Binder design against a Corynebacterium primase/polymerase domain

The binder covered a surface made of a short helix, neighboring strands and several loops, where nonpolar side chains lay among charged ones. The target was the DNA primase/polymerase bifunctional N-terminal domain-containing protein from Corynebacterium, possibly just one domain of it. All structures and binding outcomes here were predicted by computation, and none came from an assay.

Target sequence: MRTCESCGDELTKPRRGPWPKTCGQRCRKRLSRARTTVGTNSNSPYPVAMRALPRWTRAAGKRPITITGAPASTTNPSTWTRFATVENDAHGIMLGDGLGCIDLDDCFTATGELTPLAARIVAKNPKAFIEVSQSGKGLHIFGLRPEGPGIRRGGLEVYSWGRFIRTTGDIYQHGGLEELNV

Starting binder sequence: QSEREMEVAARFMRERGVEFDEEAESAFRQFLGLYRIRNPNITEKEVEEIAERFLEVYLKENQ

Computed backbone of the complex, before any changes:
Amino acid sequence: MRTCESCGDELTKPRRGPWPKTCGQRCRKRLSRARTTVGTNSNSPYPVAMRALPRWTRAAGKRPITITGAPASTTNPSTWTRFATVENDAHGIMLGDGLGCIDLDDCFTATGELTPLAARIVAKNPKAFIEVSQSGKGLHIFGLRPEGPGIRRGGLEVYSWGRFIRTTGDIYQHGGLEELNV
Amino acid sequence: QSEREMEVAARFMRERGVEFDEEAESAFRQFLGLYRIRNPNITEKEVEEIAERFLEVYLKENQ
């Protein structure tokens, strides 16, 4: 699934040639204005402490790439950059050095309510920044976590290093970087 | 301690003419938390270095 970088709507079926970044000229112009605003104020959806990290890259789908399009490494910081450099592209962040993420899959019931698992984890992290994943079906809870082995338990994954998270900035819960509770 | 570290950061920001309001304090506390989780014994000199990096990002985003 590919989405408009301005409004987030799903893009129309594949066309001949490359996929567009936006769904039209209006959204393209809106994205350009939003980029100017983000560069001068706090309109960015991400916590300042998260944007302050030099751990950002562009993204191709869920794969990290450098500003020139070469593969970026989850363990080589020389392939990462500042948020400002990639803020107007599809982008994501490299976990590590205290930054972790709880990655919840399939978080919503047919009626749009949180599943029991997702509800329990969200409730344990009431001050955390939470975004909706690119698919629209999951949640990313960002926060503080010492580097260590990952956890994977049926729809719940927890990482604290060596992993790229394609971020969306589609806020589910306003918040900051707090100690993660699983 | 966290309060002492925040006092150092506040002085650092004041010396540079930067308003260190509740939003900025909260953001910096989170940013400092990333360093403290790796090294719980952050020195005052290190707090100033961290504050400098934070200020570079914070001013660009909020001015």
């Amino acid at each position: 699934m590919r989405t408009c970088e301005s409004c987030g709507d799903e893009l129309t079926k594949p066309r001949r040639g490359p996929w567009p970044k936006t769904c039209g000229q209006r959204c393209r112009k809106r994205l350009s204005r939003a980029r100017t605003t983000v560069g001068t104020n706090s309109n960015s959806p991400y916590p300042v402490a998260m944007r302050a990290l030099p751990r950002w890259t562009r993204a191709a789908g869920k794969r990290p790439i450098t500003i020139t399009g070469a593969p970026a490494s989850t363990t080589n910081p020389s392939t990462w950059t500042r948020f400002a450099t990639v803020e107007n592209d599809a982008h994501g962040i490299m976990l590590g050095d205290g930054l972790g993420c709880i990655d919840l899959d399939d978080c919503f019931t047919a009626t749009g309510e949180l599943t029991p698992l997702a509800a329990r984890i969200v409730a344990k992290n009431p001050k955390a920044f939470i975004e909706v994943s690119q698919s629209g079906k999951g949640l990313h809870i960002f926060g503080l976590r010492p580097e260590g082995p990952g956890i994977r338990r049926g729809g719940l994954e927890v990482y604290s290093w060596g992993r790229f998270i394609r971020t969306t900035g589609d806020i589910y819960q306003h918040g900051g970087l707090e100690e993660l509770n699983v | 301690q966290s309060e002492r570290e925040m006092e150092v950061a506040a002085r650092f920001m004041r010396e540079r003419g930067v308003e260190f309001d509740e939003e900025a304090e909260s953001a910096f506390r989170q940013f400092l938390g990333l360093y403290r989780i790796r090294n719980p014994n952050i020195t005052e000199k290190e707090v100033e270095e961290i504050a400098e990096r934070f200020l570079e990002v914070y001013l660009k985003e909020n001015q």

The 63-residue minibinder laid its second helix across the target's A49, L53, L144 and L177, while its third helix met the target's V48 and R51. Every substitution was made in the binder, and each design was built from and compared with the incumbent, the best design up to that point.

I37->L with R38->L was predicted to impair binding. On the second helix, I37 had rested against target L144, R145 and P146, and R38 had formed a salt bridge with target D97. No reliable pose emerged, and the two effects could not be separated.

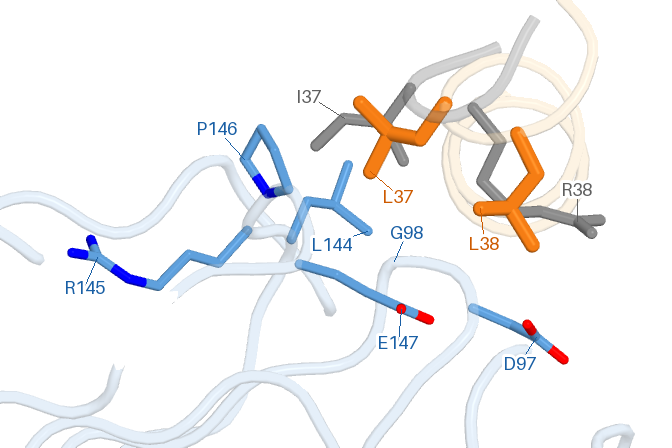
I37->L and R38->L near target D97, L144 and P146, with old side chains gray, new ones orange and target residues blue. Here and below, any dashes link polar atoms that lie close in one sampled model; the text goes by what most predictions agree on, which may be fewer bonds.

F31->H, on the same helix, was computed to be unfavorable. The phenyl ring had covered target A49 and A52, and the histidine design could not be placed confidently. A more polar ring probably suited these methyl groups poorly.

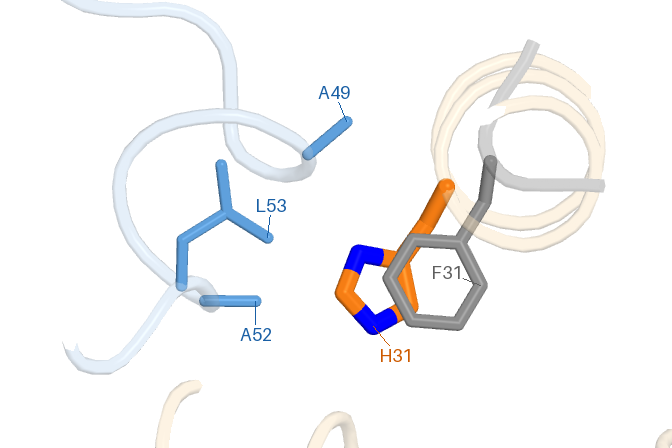
F31->H beside target A49, A52 and L53.

R38->V with K60->E left predicted binding about the same. In a shifted pose, valine touched target D97 without a salt bridge, while position 60 on the third helix went from repelling target R82 to pairing with it. The loss and gain may have offset each other.

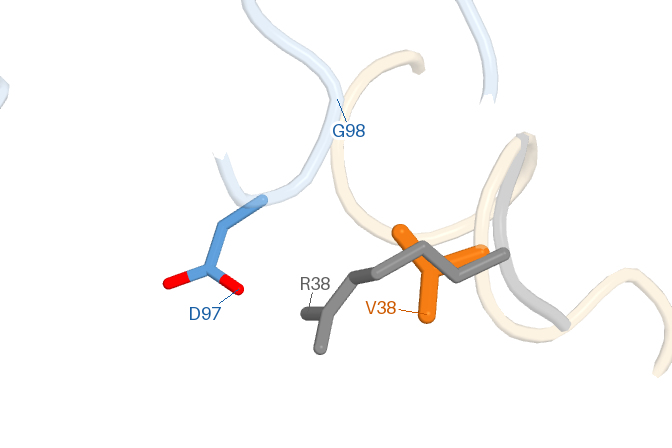
R38->V near target D97 and G98, with the old binder laid onto the new pose.

R38->K was computed to be neutral. Lysine, also long and positive, preserved both the packing and the salt bridge with target D97.

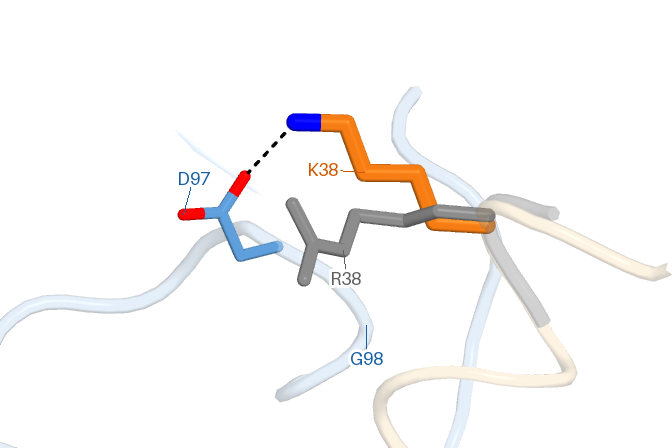
R38->K beside target D97 and G98.

Q30->G was predicted to improve binding greatly and gave a new incumbent. Glutamine had contacted target G176 and L177, hydrogen bonding to the latter's backbone, whereas glycine only grazed target A49, L144 and L177. Removing the side chain apparently let the second helix settle differently: binder L34 reached target A49, and binder R29 paired with target E178. The third helix lost contact with target A52 but escaped like-charge encounters with target R82 and E87.

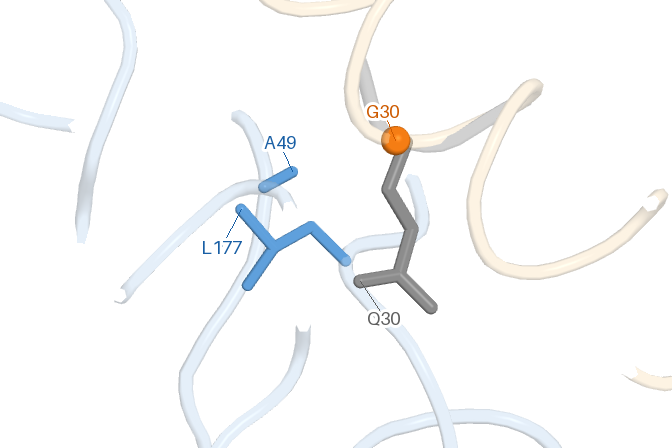
Q30->G near target A49 and L177, with the old binder laid onto the new pose.

I37->Q with Y58->K was computed to be unfavorable. Glutamine kept target G98 but lost L144, R145 and P146, and lysine on the third helix gave up tyrosine's contact with target V48. The pose moved, breaking binder R29's salt bridge. Either loss of nonpolar packing could have contributed.

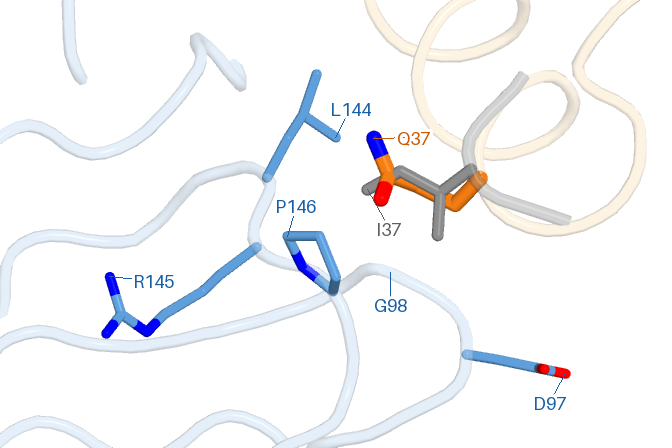
I37->Q near target G98, L144, R145 and P146.

F31->H, now on the G30 background, was predicted to impair binding severely. Phenylalanine had lain against target A49, and histidine again yielded no dependable pose, consistent with a preference for a nonpolar ring.

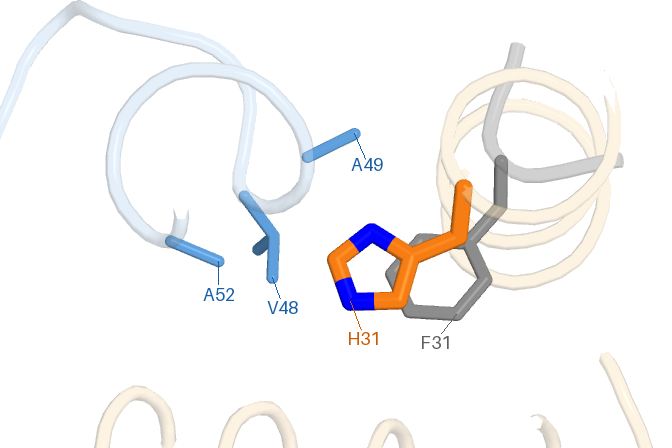
F31->H beside target V48, A49 and A52.

E61->D with N62->Q, at the end of the third helix, was computed to be favorable, and both were carried forward. The shorter acid retained the salt bridge with target R51 and packed against target V48 instead, while position 62 loosened its contact with target T36. As the pose adjusted, binder R29 packed against target E178 and binder F31 eased away from target A49. Neither substitution could be credited alone.

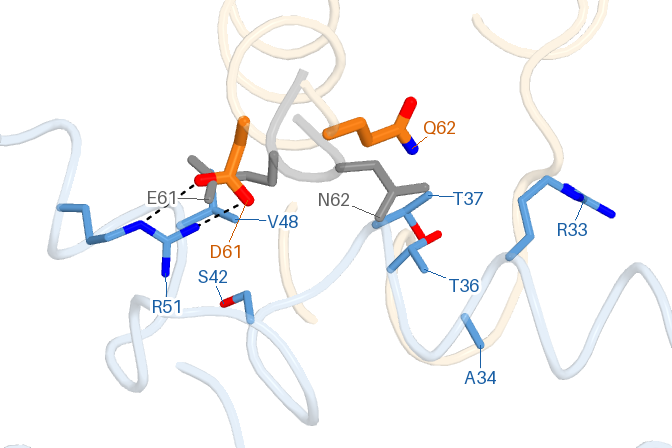
E61->D and N62->Q near target T36, V48 and R51.

On this incumbent, R38->K made no appreciable difference to predicted binding. Arginine's hydrogen bond to the backbone of target D97 gave way to a lysine salt bridge with the same residue, apparently an even trade.

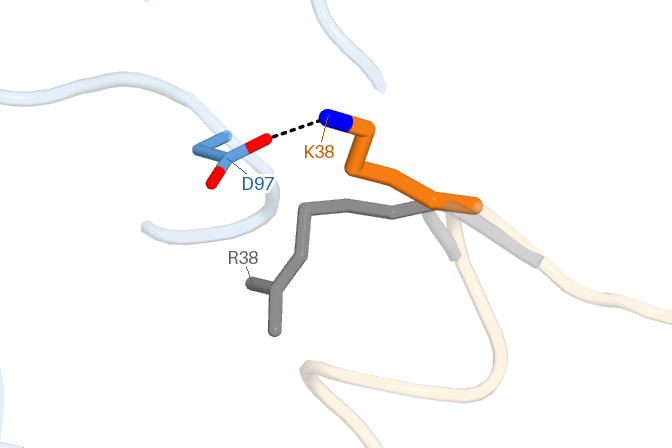
R38->K beside target D97.

F31->H with L34->V was computed to be strongly unfavorable. Histidine engaged the target more than phenylalanine had, contacting A49, A52 and L53 and hydrogen bonding to the A49 backbone. The shorter valine, however, kept target L53 and G98 but lost A49, L144 and L177. The pose shifted, bringing binder F54 and V57 onto target V48 and parting binder R29 from target E178. The new contacts evidently did not compensate.

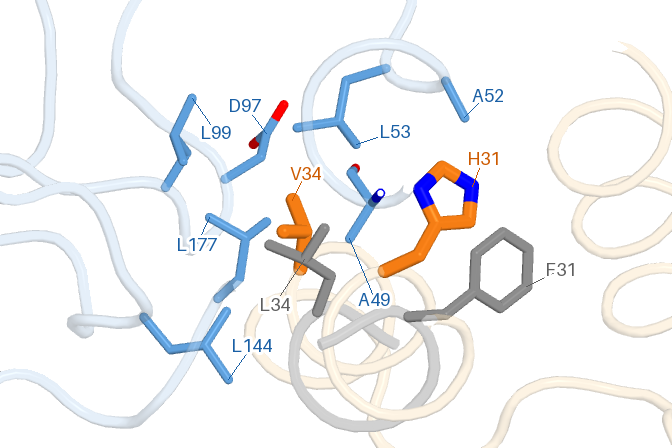
F31->H and L34->V near target A49, A52, L53, L144 and L177.

E25->A with A27->G, both on the second helix, was predicted to improve binding, and this design became the incumbent. Position 25 had no lasting target contact before or after. Position 27 went from packing against target V48 to brushing V48 and A49. A smaller residue may have eased the fit, but the contacts did not explain the gain.

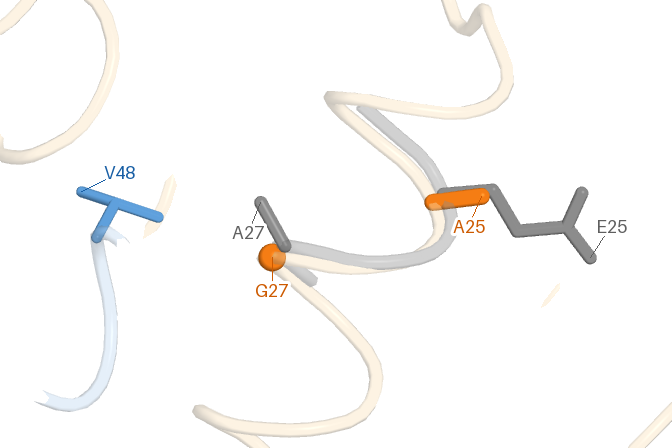
E25->A and A27->G near target V48.

E23->D with R29->A was predicted to impair binding. Aspartate on the second helix found a salt bridge with target R30, where glutamate had made no steady contact. Alanine removed a repulsion with target K127 but also the packing and salt bridge with target E178, which perhaps mattered more. The pose moved, bringing binder F31 onto target A52 and binder D61 off target V48.

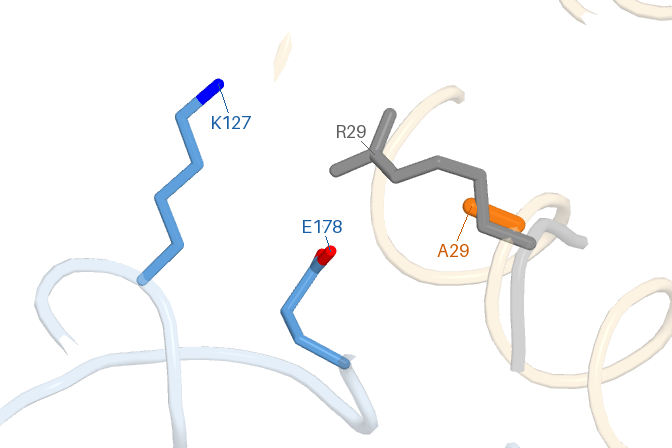
R29->A near target K127 and E178.

L34->M with R38->S was computed to be highly unfavorable. Methionine kept leucine's partners and added target L99, while serine lost the salt bridge and scarcely reached target D97. Binder I37 also left target L144 and R145, suggesting that the substitutions disturbed the packing along this part of the helix.

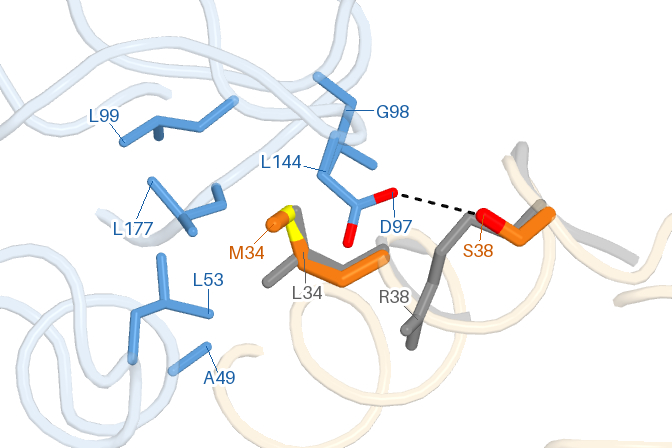
L34->M and R38->S near target L53, D97, L99, L144 and L177.

For E23->R with F31->V, the prediction was a large impairment of binding. Position 23 stayed free of steady contacts. Valine packed against target A49, which phenylalanine had only grazed along with A52, and binder D61 lost target V48. These small changes hardly explained the result; the ring may have supported the binder's own fold.

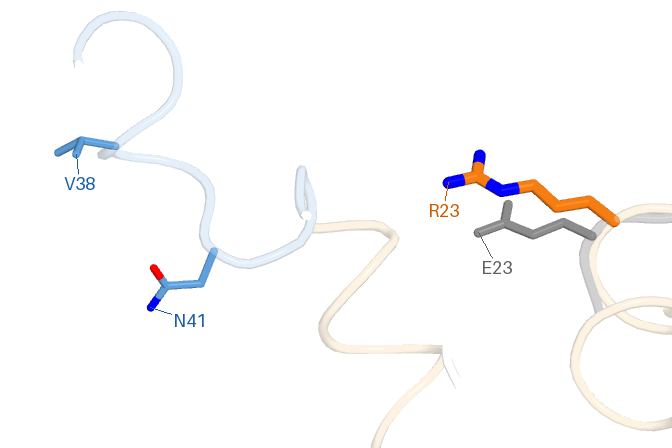
E23->R near target V38 and N41.

G30->I with Q62->D was computed to be very unfavorable, and no trustworthy pose was found. Q62 had made no steady target contact, whereas G30 lay close to target A49, L144 and L177. Crowding by the branched isoleucine was the likelier cause, though it was not tested alone.

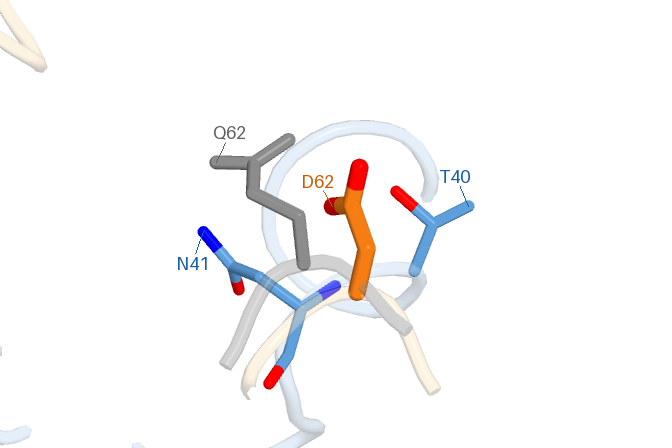
Q62->D near target T40 and N41, with the variant laid onto the earlier design's pose.

R38->L with D61->S left predicted binding essentially unchanged. Leucine still packed against target D97, and serine only skimmed target S42, V48 and R51. The salt bridges to D97 and R51 both disappeared, suggesting that neither was essential.

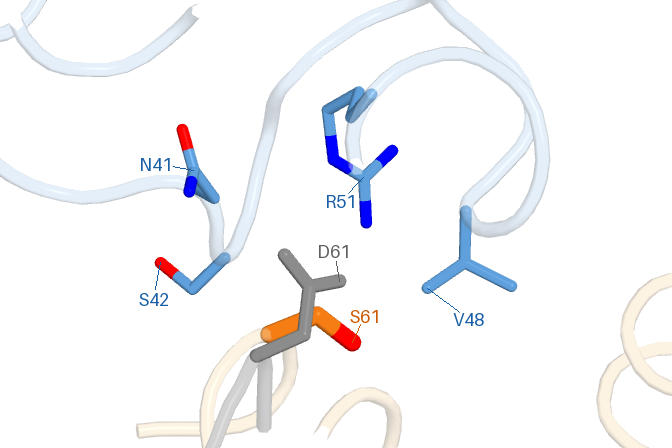
D61->S near target S42, V48 and R51.

The best design overall carried E25->A, A27->G, Q30->G, E61->D and N62->Q. It was predicted to bind far better than the start, with a confidently modelled interface.

Final binder sequence: QSEREMEVAARFMRERGVEFDEEAASGFRGFLGLYRIRNPNITEKEVEEIAERFLEVYLKDQQ

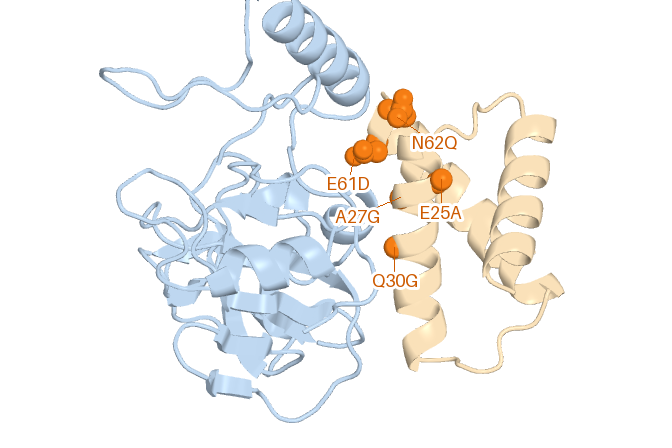
The whole final complex, with the target pale blue, the binder pale orange and side chains that differ from the start as orange spheres.

Against this target, the predictions favored a close-fitting second helix with glycine at binder position 30, the one substitution that helped on its own. They favored leucine at 34 against target L53, G98, L144 and L177, isoleucine at 37 against target G98 and L144 through P146, and phenylalanine at 31 despite its light final contact. Around this nonpolar center, binder R29 paired with target E178, and binder S26 hydrogen bonded to the backbone of target G176. Glycine at 27 and aspartate at 61 were favored only as parts of paired substitutions.

Binder positions 38 and 61 faced target D97 and R51 with complementary charges but appeared tolerant: lysine served at 38, and some designs lost these salt bridges without a net predicted cost. The predictions argued against histidine at 31 and, less directly because other substitutions came with them, against bulk at 30, valine at 31, replacing L34 or I37, and removing the arginine at 29.